# Side-chain replacements in an antibody Fv against a YdeI/OmpD-associated protein

The target is a YdeI/OmpD-associated family protein, or possibly one domain of it, from an unclassified Chryseobacterium. Its site is mostly helical and mixes acidic side chains with hydrophobic ones.

Target sequence: GVTLKKAAPTKTEIAVPDEFQNVLDLNKKALDIFQNASPSFRKEYINWIMEAKTETTRNKRMEQAIEWISEGKGRNWKYEKKK

Starting binder: VH: EVKLHQSGAELVNPGASVKISCKAPGYSYLTLNIEWVKQRPGHGLEWIGEINTRSGKTNYNEKFKDKATFTADTSSNTAYMQLSSLTSDDSAVYYCAKSALAYWGQGTTVTVSS VL: DIELTQSPSSMYASLGERVTITCKASQDIDKFLNWFQQKPGKSPKTLIYHASKLFDGVPSRFSGSGSGQDYSLIISSLEFEDMGIYYCLQYYDTPWTFGGGTKLELK

Co-folded model of the target and the binder:
């Protein structure tokens, strides 16, 4: 798909869902790390959260994201050595 | 909605210790930290510190580091604060809270008898 | 420690009046500031978080603004149920600290 995203790299910013932004706004350490991280770091977490099929799963993913982000860990940190 | 439930009021002797519990739902909050706050009648609010209920990591306000001890039981999603060597200055309402104090428990009144 | 200075410490206001309460931090706290209301015998209730975001279930007559060191809570049209004590909190850095409170009474 041409693009669907034929636009310049500046379009690679993915909007943070309001629900996740509200959580980040209540956790300064995670917010600071998330804002200063790479676009791919942010995109991986946003996609993972948005892929949840139920609200319960989405809330659990947001909780886990805050914990891992606060430790500087990407979404797939546990599996990086294996790949 | 988030509901934090604290243990009941305590009447204790000077020099004793008291342990306050705070039970949180295991799924509904976006951080794992439980915050503890003190309020004396007619006084303001003071942050005592926090505990991460999964890791057990604590961060104490220096003012309270020799007064308060935090523990947690992850299997029951319950956090505890023990107050030691109680004096009349420790008579207060103590709150637990989550998410930068966005969600509050109902409070636990501790009264240190004279 | 970061100090928060609330003003006024107490005030009287009439129904329908616009009320402004201020909170000044001793340093830049980058909008990591919440506002609470506490009624007698009750736990604090969150009104505003992150300087300007309205907490779920809070009436829209409440709003917050500010940045840097200077923050305000505004009640656009005072209702009888708005009486109580208002507190600000910074969570920019530990220890987290509160303002001294503002007692709001109906005239």
């Amino acid at each position: 798909g041409v693009t669907l995203k034929k636009a310049a790299p500046t379009k690679t910013e993915i909007a943070v869902p309001d629900e996740f932004q509200n959580v980040l706004d209540l956790n300064k350490k995670a917010l600071d790390i998330f804002q200063n991280a790479s676009p791919s770091f942010r995109k991986e977490y946003i996609n993972w959260i948005m892929e949840a099929k139920t609200e319960t799963t989405r809330n659990k993913r947001m909780e886990q994201a805050i914990e891992w982000i606060s430790e500087g860990k990407g979404r797939n940190w546990k599996y990086e050595k294996k790949k | 909605e988030v509901k934090l439930h604290q243990s009941g009021a305590e009447l204790v002797n000077p020099g004793a210790s008291v342990k306050i519990s705070c039970k949180a739902p295991g799924y509904s909050y976006l951080t794992l930290n439980i915050e503890w706050v003190k309020q004396r009648p007619g006084h303001g609010l003071e942050w005592i510190g926090e505990i991460n209920t999964r890791s057990g990591k604590t961060n104490y306000n220096e003012k309270f580091k020799d007064k308060a001890t935090f523990t947690a039981d992850t299997s029951s999603n319950t956090a505890y604060m023990q107050l030691s060597s109680l004096t009349s200055d420790d008579s207060a309402v103590y709150y637990c809270a989550k998410s930068a104090l966005a969600y509050w428990g109902q409070g636990t009144t501790v009264t240190v008898s004279s | 420690d970061i100090e928060l200075t609330q003003s006024p410490s107490s005030m009287y206001a009439s129904l329908g009046e616009r009320v402004t309460i201020t909170c000044k931090a001793s340093q830049d706290i980058d909008k990591f500031l919440n506002w609470f209301q506490q009624k007698p015998g009750k736990s604090p209730k969150t009104l505003i978080y992150h300087a300007s975001k309205l907490f779920d279930g809070v009436p829209s007559r409440f709003s917050g603004s500010g940045s840097g060191q200077d923050y305000s809570l505004i009640i656009s049209s005072l209702e009888f149920e708005d009486m109580g004590i208002y507190y600000c909190l910074q969570y920019y850095d530990t220890p987290w600290t509160f303002g001294g409170g503002t007692k709001l009474e109906l005239k």

Numbering runs sequentially along each chain, and binder residues are marked VH or VL. At the start, VL and CDR-H3 surround target Leu26, VL also meets target Asn22, Asp25, Lys28 and Leu31, and VH reaches target Val23, Glu63 and Glu67. All structures and binding effects here are computed and would need testing by experiment. Each design is made from, and compared with, the best so far, called the baseline.

## VH Arg54Lys + VL Tyr49Phe

Would this pair be a gain or a loss for binding? A predicted gain, and it becomes the baseline.

In CDR-H2, lysine keeps arginine's salt bridge to target Glu67 and adds packing against it. Framework residue VL 49 loses its hydroxyl and its hydrogen bond to target Asn22, but the ring now contacts target Asp25 as well as Asn22 and Leu26. VH Tyr29 also meets target Asn59. Better packing may outweigh the lost bond, though neither replacement can be credited alone.

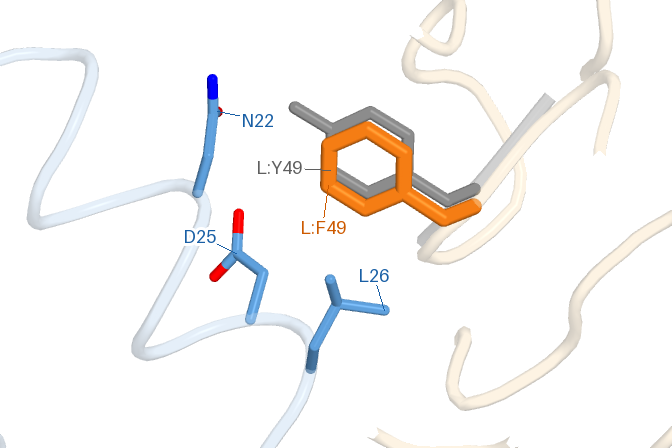
VL Tyr49Phe beside target Asn22, Asp25 and Leu26, with the old side chain gray, the new one orange and target residues blue. Throughout, dashed lines are the polar contacts of just the one model drawn; the text goes by what most predictions agree on, which may be fewer bonds.

## VL Lys53Asn + VL Tyr92Leu

Are these replacements harmful or helpful to the complex? Very harmful, by prediction, so the baseline stays.

In CDR-L2, Lys53 has a salt bridge to target Asp25 and a hydrogen bond to target Asn22. Neutral asparagine offers only a hydrogen bond to that aspartate. In CDR-L3, leucine rests against target Lys28 as tyrosine does, while VH Tyr29 picks up target Lys60. The lost charge, the lost ring or both could be responsible.

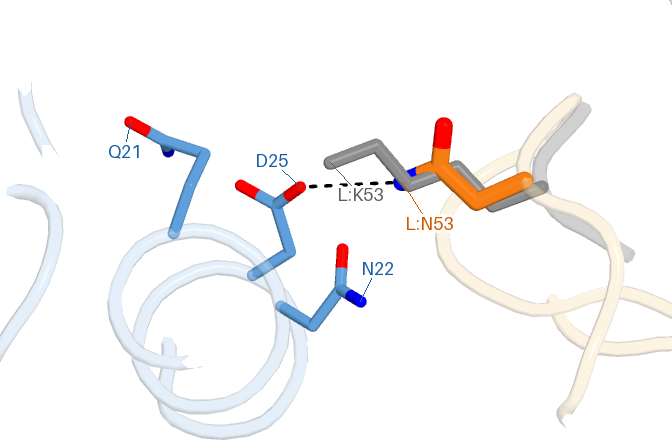
VL Lys53Asn near target Gln21, Asn22 and Asp25.

## VH Tyr29Asn

Is the binder worse than the baseline after this replacement? No, it is predicted to bind about the same, and tyrosine stays.

The CDR-H1 ring lies against target Asn59, whereas asparagine only grazes target Glu63. That ring contact seems to matter little in this baseline.

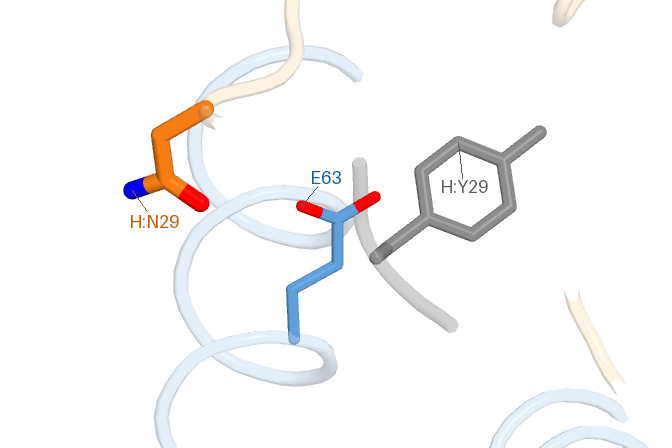
VH Tyr29Asn near target Glu63, with the old binder laid onto the new pose.

## VL Tyr91Arg

With arginine here, is binding tightened or loosened? Greatly loosened, the prediction suggests, and the design is set aside.

Tyr91 in CDR-L3 covers target Leu26 and hydrogen-bonds to the backbone of target Asp25. The arginine design cannot be placed reliably, so its contacts are unknown. A flexible, charged chain is plausibly a poor substitute for a ring beside leucine.

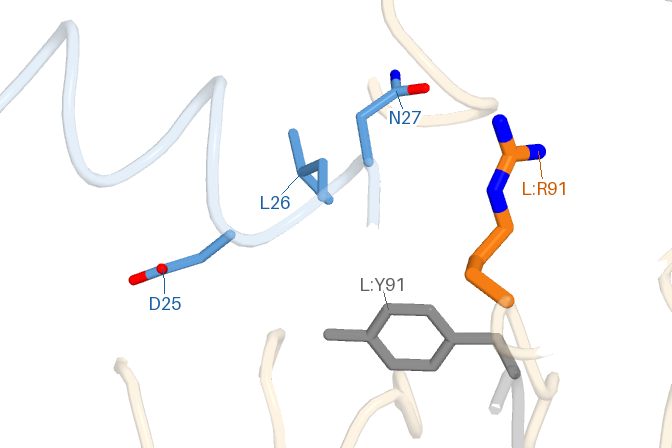
VL Tyr91Arg with target Asp25, Leu26 and Asn27.

## VH Thr31Ser + VL Phe49His + VL His50Ser

Is this trio likely to hurt the interaction? Yes, modelled binding is far worse, and none of it is kept.

VL His49 retains target Leu26 but loses phenylalanine's contacts with target Asn22 and Asp25. The serines at VH 31 and VL 50 scarcely reach target Asn27 and Asp25, respectively, where their larger predecessors pack. VL Lys53 also loses its hydrogen bond to target Asn22. Together, the smaller side chains appear to thin the interface.

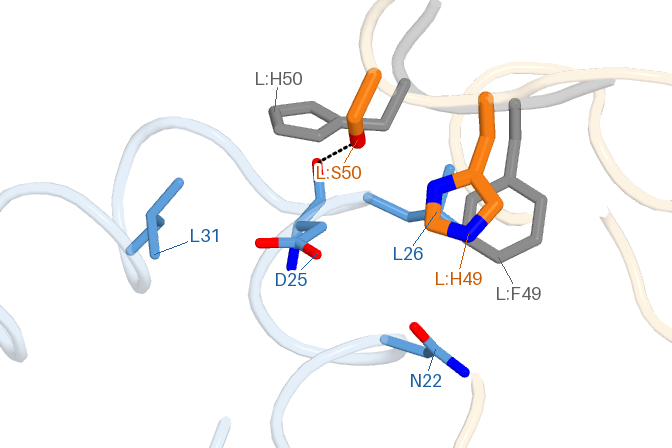
VL Phe49His + VL His50Ser beside target Asn22, Asp25, Leu26 and Leu31.

## VL Phe32Glu

Does glutamate here help or hurt? It hurts predicted binding badly, so phenylalanine remains.

The CDR-L1 ring sits against target Lys28 and Leu31. Glutamate might in principle pair with the lysine, but no dependable pose emerges. This patch probably needs a hydrophobic surface more than a charge.

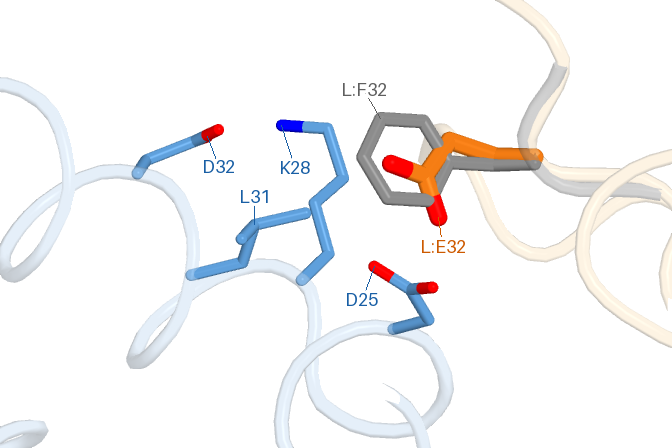
VL Phe32Glu laid onto the earlier design's pose, with target Asp25, Lys28, Leu31 and Asp32.

## VL Tyr91Leu

Would leucine here be a gain or a loss? A large computed loss, leaving the baseline unchanged.

Leucine is hydrophobic, but lacks both the flat ring that meets target Leu26 and a hydroxyl for the backbone of target Asp25. Its binding arrangement is uncertain, and hydrophobicity alone seems insufficient.

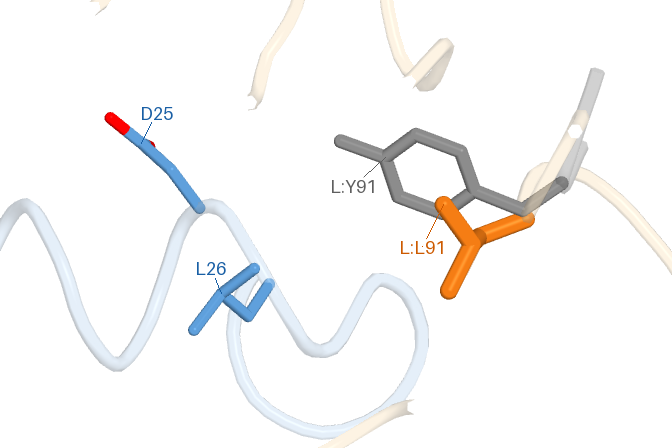
VL Tyr91Leu beside target Asp25 and Leu26.

## VH Tyr27Val + VH Ser28Gly + VL His50Arg

Is this combination harmful or helpful? Helpful, as modelled, and all three replacements enter the baseline.

In CDR-L2, arginine keeps histidine's packing against target Asp25 and adds a salt bridge, giving that carboxylate a second positive partner alongside VL Lys53. In CDR-H1, valine gives up tyrosine's faint contacts with target Asn59, Lys60 and Glu63, and glycine loses serine's backbone hydrogen bond to that glutamate. The new bridge is an attractive explanation, but no design isolates it.

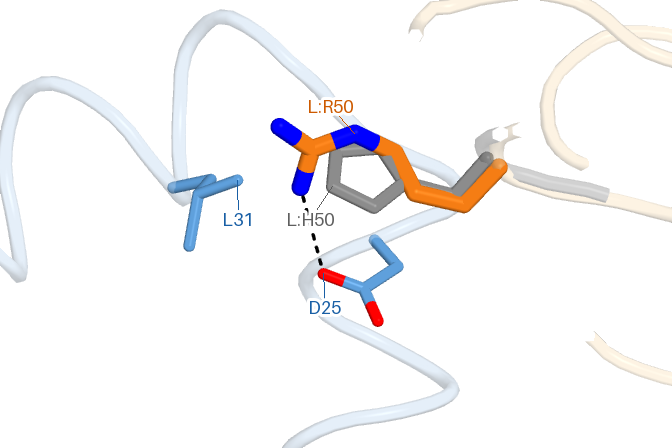
VL His50Arg with target Asp25 and Leu31.

## VH Leu32Gly

Is the binder worse without this side chain? No, it is expected to bind better, and glycine joins the baseline.

Leucine in CDR-H1 presses against target Glu63 and Ile66, while glycine only skims target Asn27, Ile66 and Glu67. However, neighbouring VH Thr31 gains packing with target Val23 and Glu63 and a hydrogen bond to target Asn27. Less bulk or more backbone freedom may let the loop settle, outweighing the loss of the salt bridge between VH Lys54 and target Glu67.

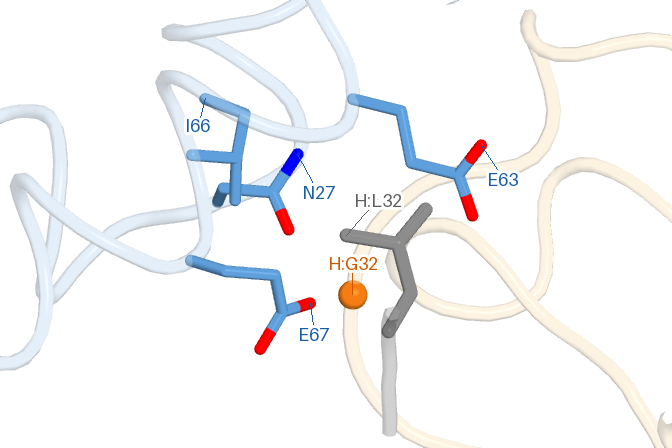
VH Leu32Gly among target Asn27, Glu63, Ile66 and Glu67.

## VH Tyr29Gln + VL Tyr91Phe

With this pair, is binding tightened or loosened? Loosened, by the look of the prediction, so both tyrosines stay.

VL Phe91 still covers target Leu26 but has no hydroxyl to bond to the backbone of target Asp25. VH Gln29 loses the contact with target Asn59, and VH Thr31 loses its newly gained contacts. Either replacement could account for the decline.

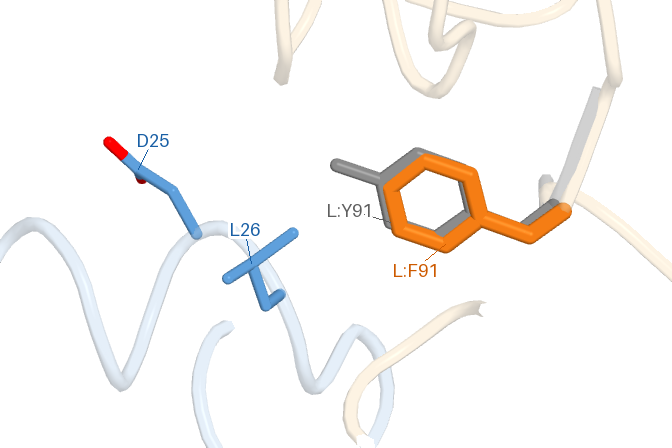
VL Tyr91Phe beside target Asp25 and Leu26.

## VH Leu30Asn + VL Tyr92Glu

Are these replacements likely to hurt the interaction? Yes, predicted binding falls sharply, and the baseline holds.

VL Glu92 preserves the packing against target Lys28 and even adds a salt bridge. In CDR-H1, however, asparagine loses leucine's slight contact with target Glu63, and VH Thr31 loses target Val23, Asn27 and Ile66. The new charge pair apparently cannot offset the disturbed loop or the missing ring.

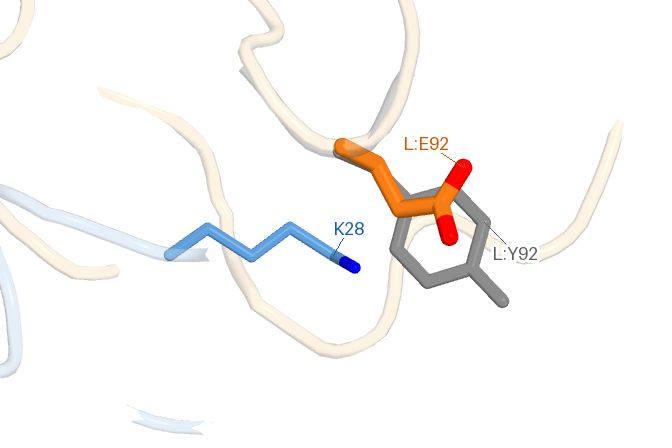
VL Tyr92Glu next to target Lys28.

## VH Gly32Pro

Does proline here help or hurt? It hurts modelled binding greatly, so glycine is retained.

Glycine's light contacts disappear, and VH Thr31 loses its hold on target Val23, Asn27 and Glu63, although VH Lys54 regains its bridge to target Glu67. Proline restricts the backbone and may prevent the loop shape that glycine allows.

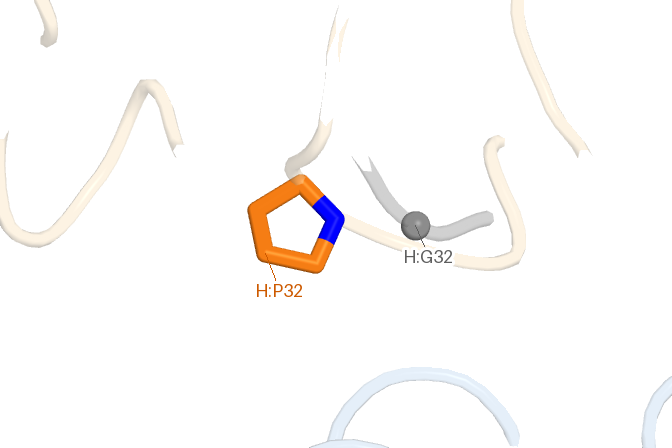
VH Gly32Pro, with the old binder laid onto the new pose and no target residue close enough to draw.

## VH Lys54Ser + VH Ala100His + VL Tyr91Trp

Would these three be a gain or a loss? A large predicted loss, and none is carried forward.

In the baseline, VH Lys54 forms a salt bridge with target Glu63, while VH Ala100 in CDR-H3 and VL Tyr91 both touch target Leu26. The new design has no trustworthy pose. Crowding around that leucine and removal of the positive charge are both possible causes.

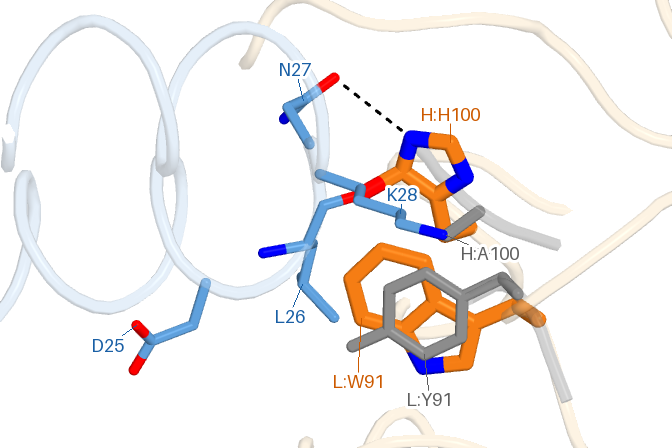
VL Tyr91Trp + VH Ala100His near target Asp25, Leu26, Asn27 and Lys28.

## VH Gly28Met + VH Leu30Asp + VL Tyr91Asp

Is this set harmful or helpful to the complex? It is computed to be very harmful and is discarded.

The two original CDR-H1 residues only brush the target, whereas VL Tyr91 supplies packing and a hydrogen bond. The new contacts cannot be assigned with confidence, but removing that ring and adding two carboxylates near an acidic surface is probably unfavorable.

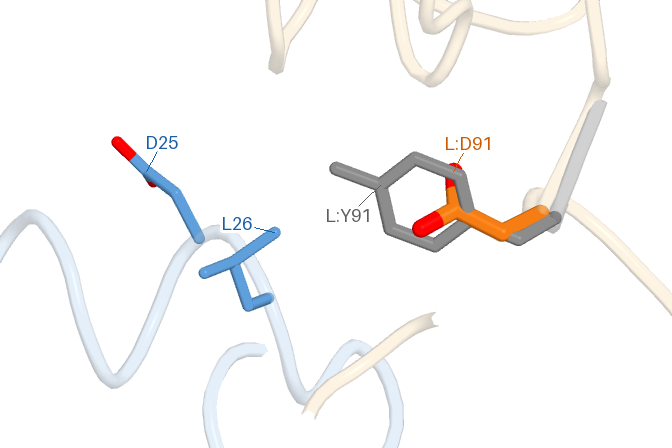
VL Tyr91Asp laid onto the earlier design's pose, beside target Asp25 and Leu26.

## VH Asn52Arg + VL Lys53Arg

Is the binder worse with these two arginines? Yes, far worse in the prediction, and neither is adopted.

In CDR-H2, Arg52 trades asparagine's hydrogen bond to target Glu67 for one to that residue's backbone, plus a salt bridge to target Glu71. VL Arg53 keeps the bond to target Asn22 but loses the bridge to target Asp25, and VH Thr31 loses target Val23, Asn27 and Ile66. The placement of a charge seems to matter as well as its sign.

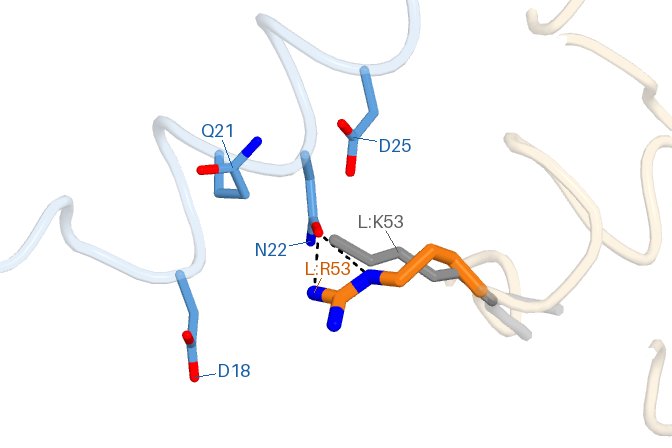
VL Lys53Arg with target Asp18, Gln21, Asn22 and Asp25.

## VH Tyr29Phe

Without this hydroxyl, is binding tightened or loosened? Loosened, as modelled, so tyrosine stays.

The ring leaves target Asn59 and only grazes target Glu63, while VH Thr31 loses target Val23, Asn27 and Ile66. Asparagine here is roughly neutral in an earlier baseline, so the position may matter more in the remodelled loop. The contacts do not reveal the hydroxyl's role.

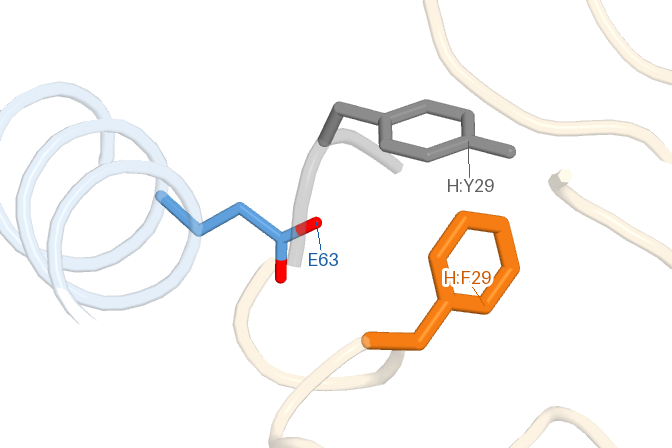
VH Tyr29Phe near target Glu63, with the old binder laid onto the new pose.

## VH Ser99Tyr

Is this replacement likely to hurt the interaction? Yes, weaker binding is expected, and serine is kept.

Both side chains meet target Leu26 from CDR-H3, but with tyrosine, VH Thr31 again loses target Val23, Asn27 and Ile66. The larger ring may shift VH without finding a new partner.

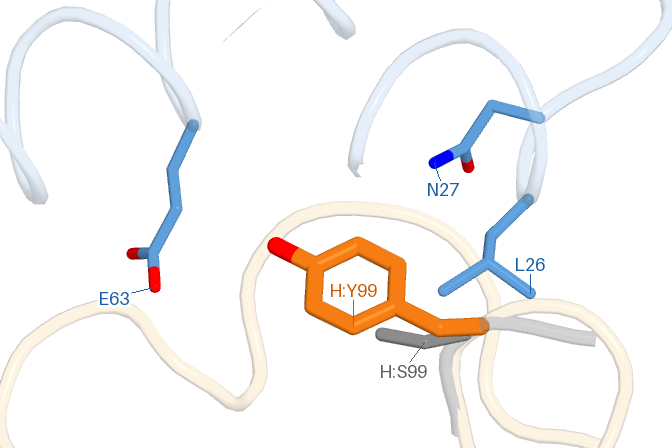
VH Ser99Tyr near target Leu26, Asn27 and Glu63.

## The replacements carried forward

The best design combines VH Tyr27Val + Ser28Gly + Leu32Gly + Arg54Lys with VL Tyr49Phe + His50Arg. It is predicted to bind far better than the start, with a confidently modelled interface.

Final binder: VH: EVKLHQSGAELVNPGASVKISCKAPGVGYLTGNIEWVKQRPGHGLEWIGEINTKSGKTNYNEKFKDKATFTADTSSNTAYMQLSSLTSDDSAVYYCAKSALAYWGQGTTVTVSS VL: DIELTQSPSSMYASLGERVTITCKASQDIDKFLNWFQQKPGKSPKTLIFRASKLFDGVPSRFSGSGSGQDYSLIISSLEFEDMGIYYCLQYYDTPWTFGGGTKLELK

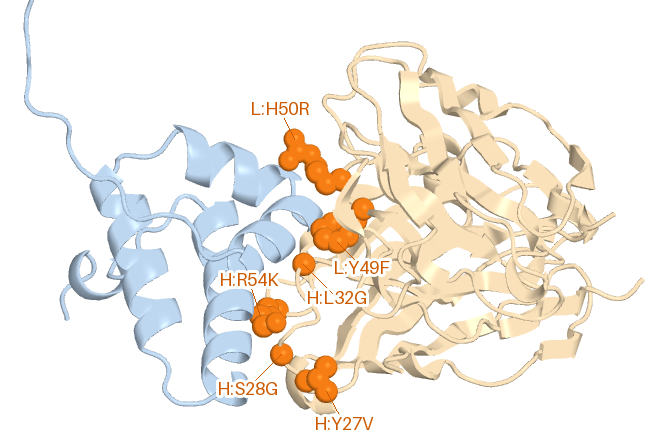
The whole final complex, with the target pale blue, the binder pale orange and side chains that differ from the start as orange spheres.

## What this target wants

The predictions favor enclosing target Leu26 with small residues at VH 99, 100 and 102 and the rings of VL Phe49 and Tyr91. That tyrosine also bonds to the target backbone, and every design replacing it fares worse. They favor positive VL Arg50 and Lys53 at target Asp25, with aromatic VL Phe32 and Tyr92 against target Lys28.

In CDR-H1, they favor Tyr29 and a glycine at position 32, which appears to let VH Thr31 engage target Val23, Asn27, Glu63 and Ile66. Polar VH Asn52 and positive VH Lys54 complement target Glu67 and Glu63.

They argue against swapping the VL interface rings for acids, adding bulk around target Leu26 and stiffening CDR-H1 with proline. Several of these preferences rest on combined replacements and remain tentative, but every design that sacrifices the VH Thr31 contacts is predicted to bind worse, even when it gains a salt bridge.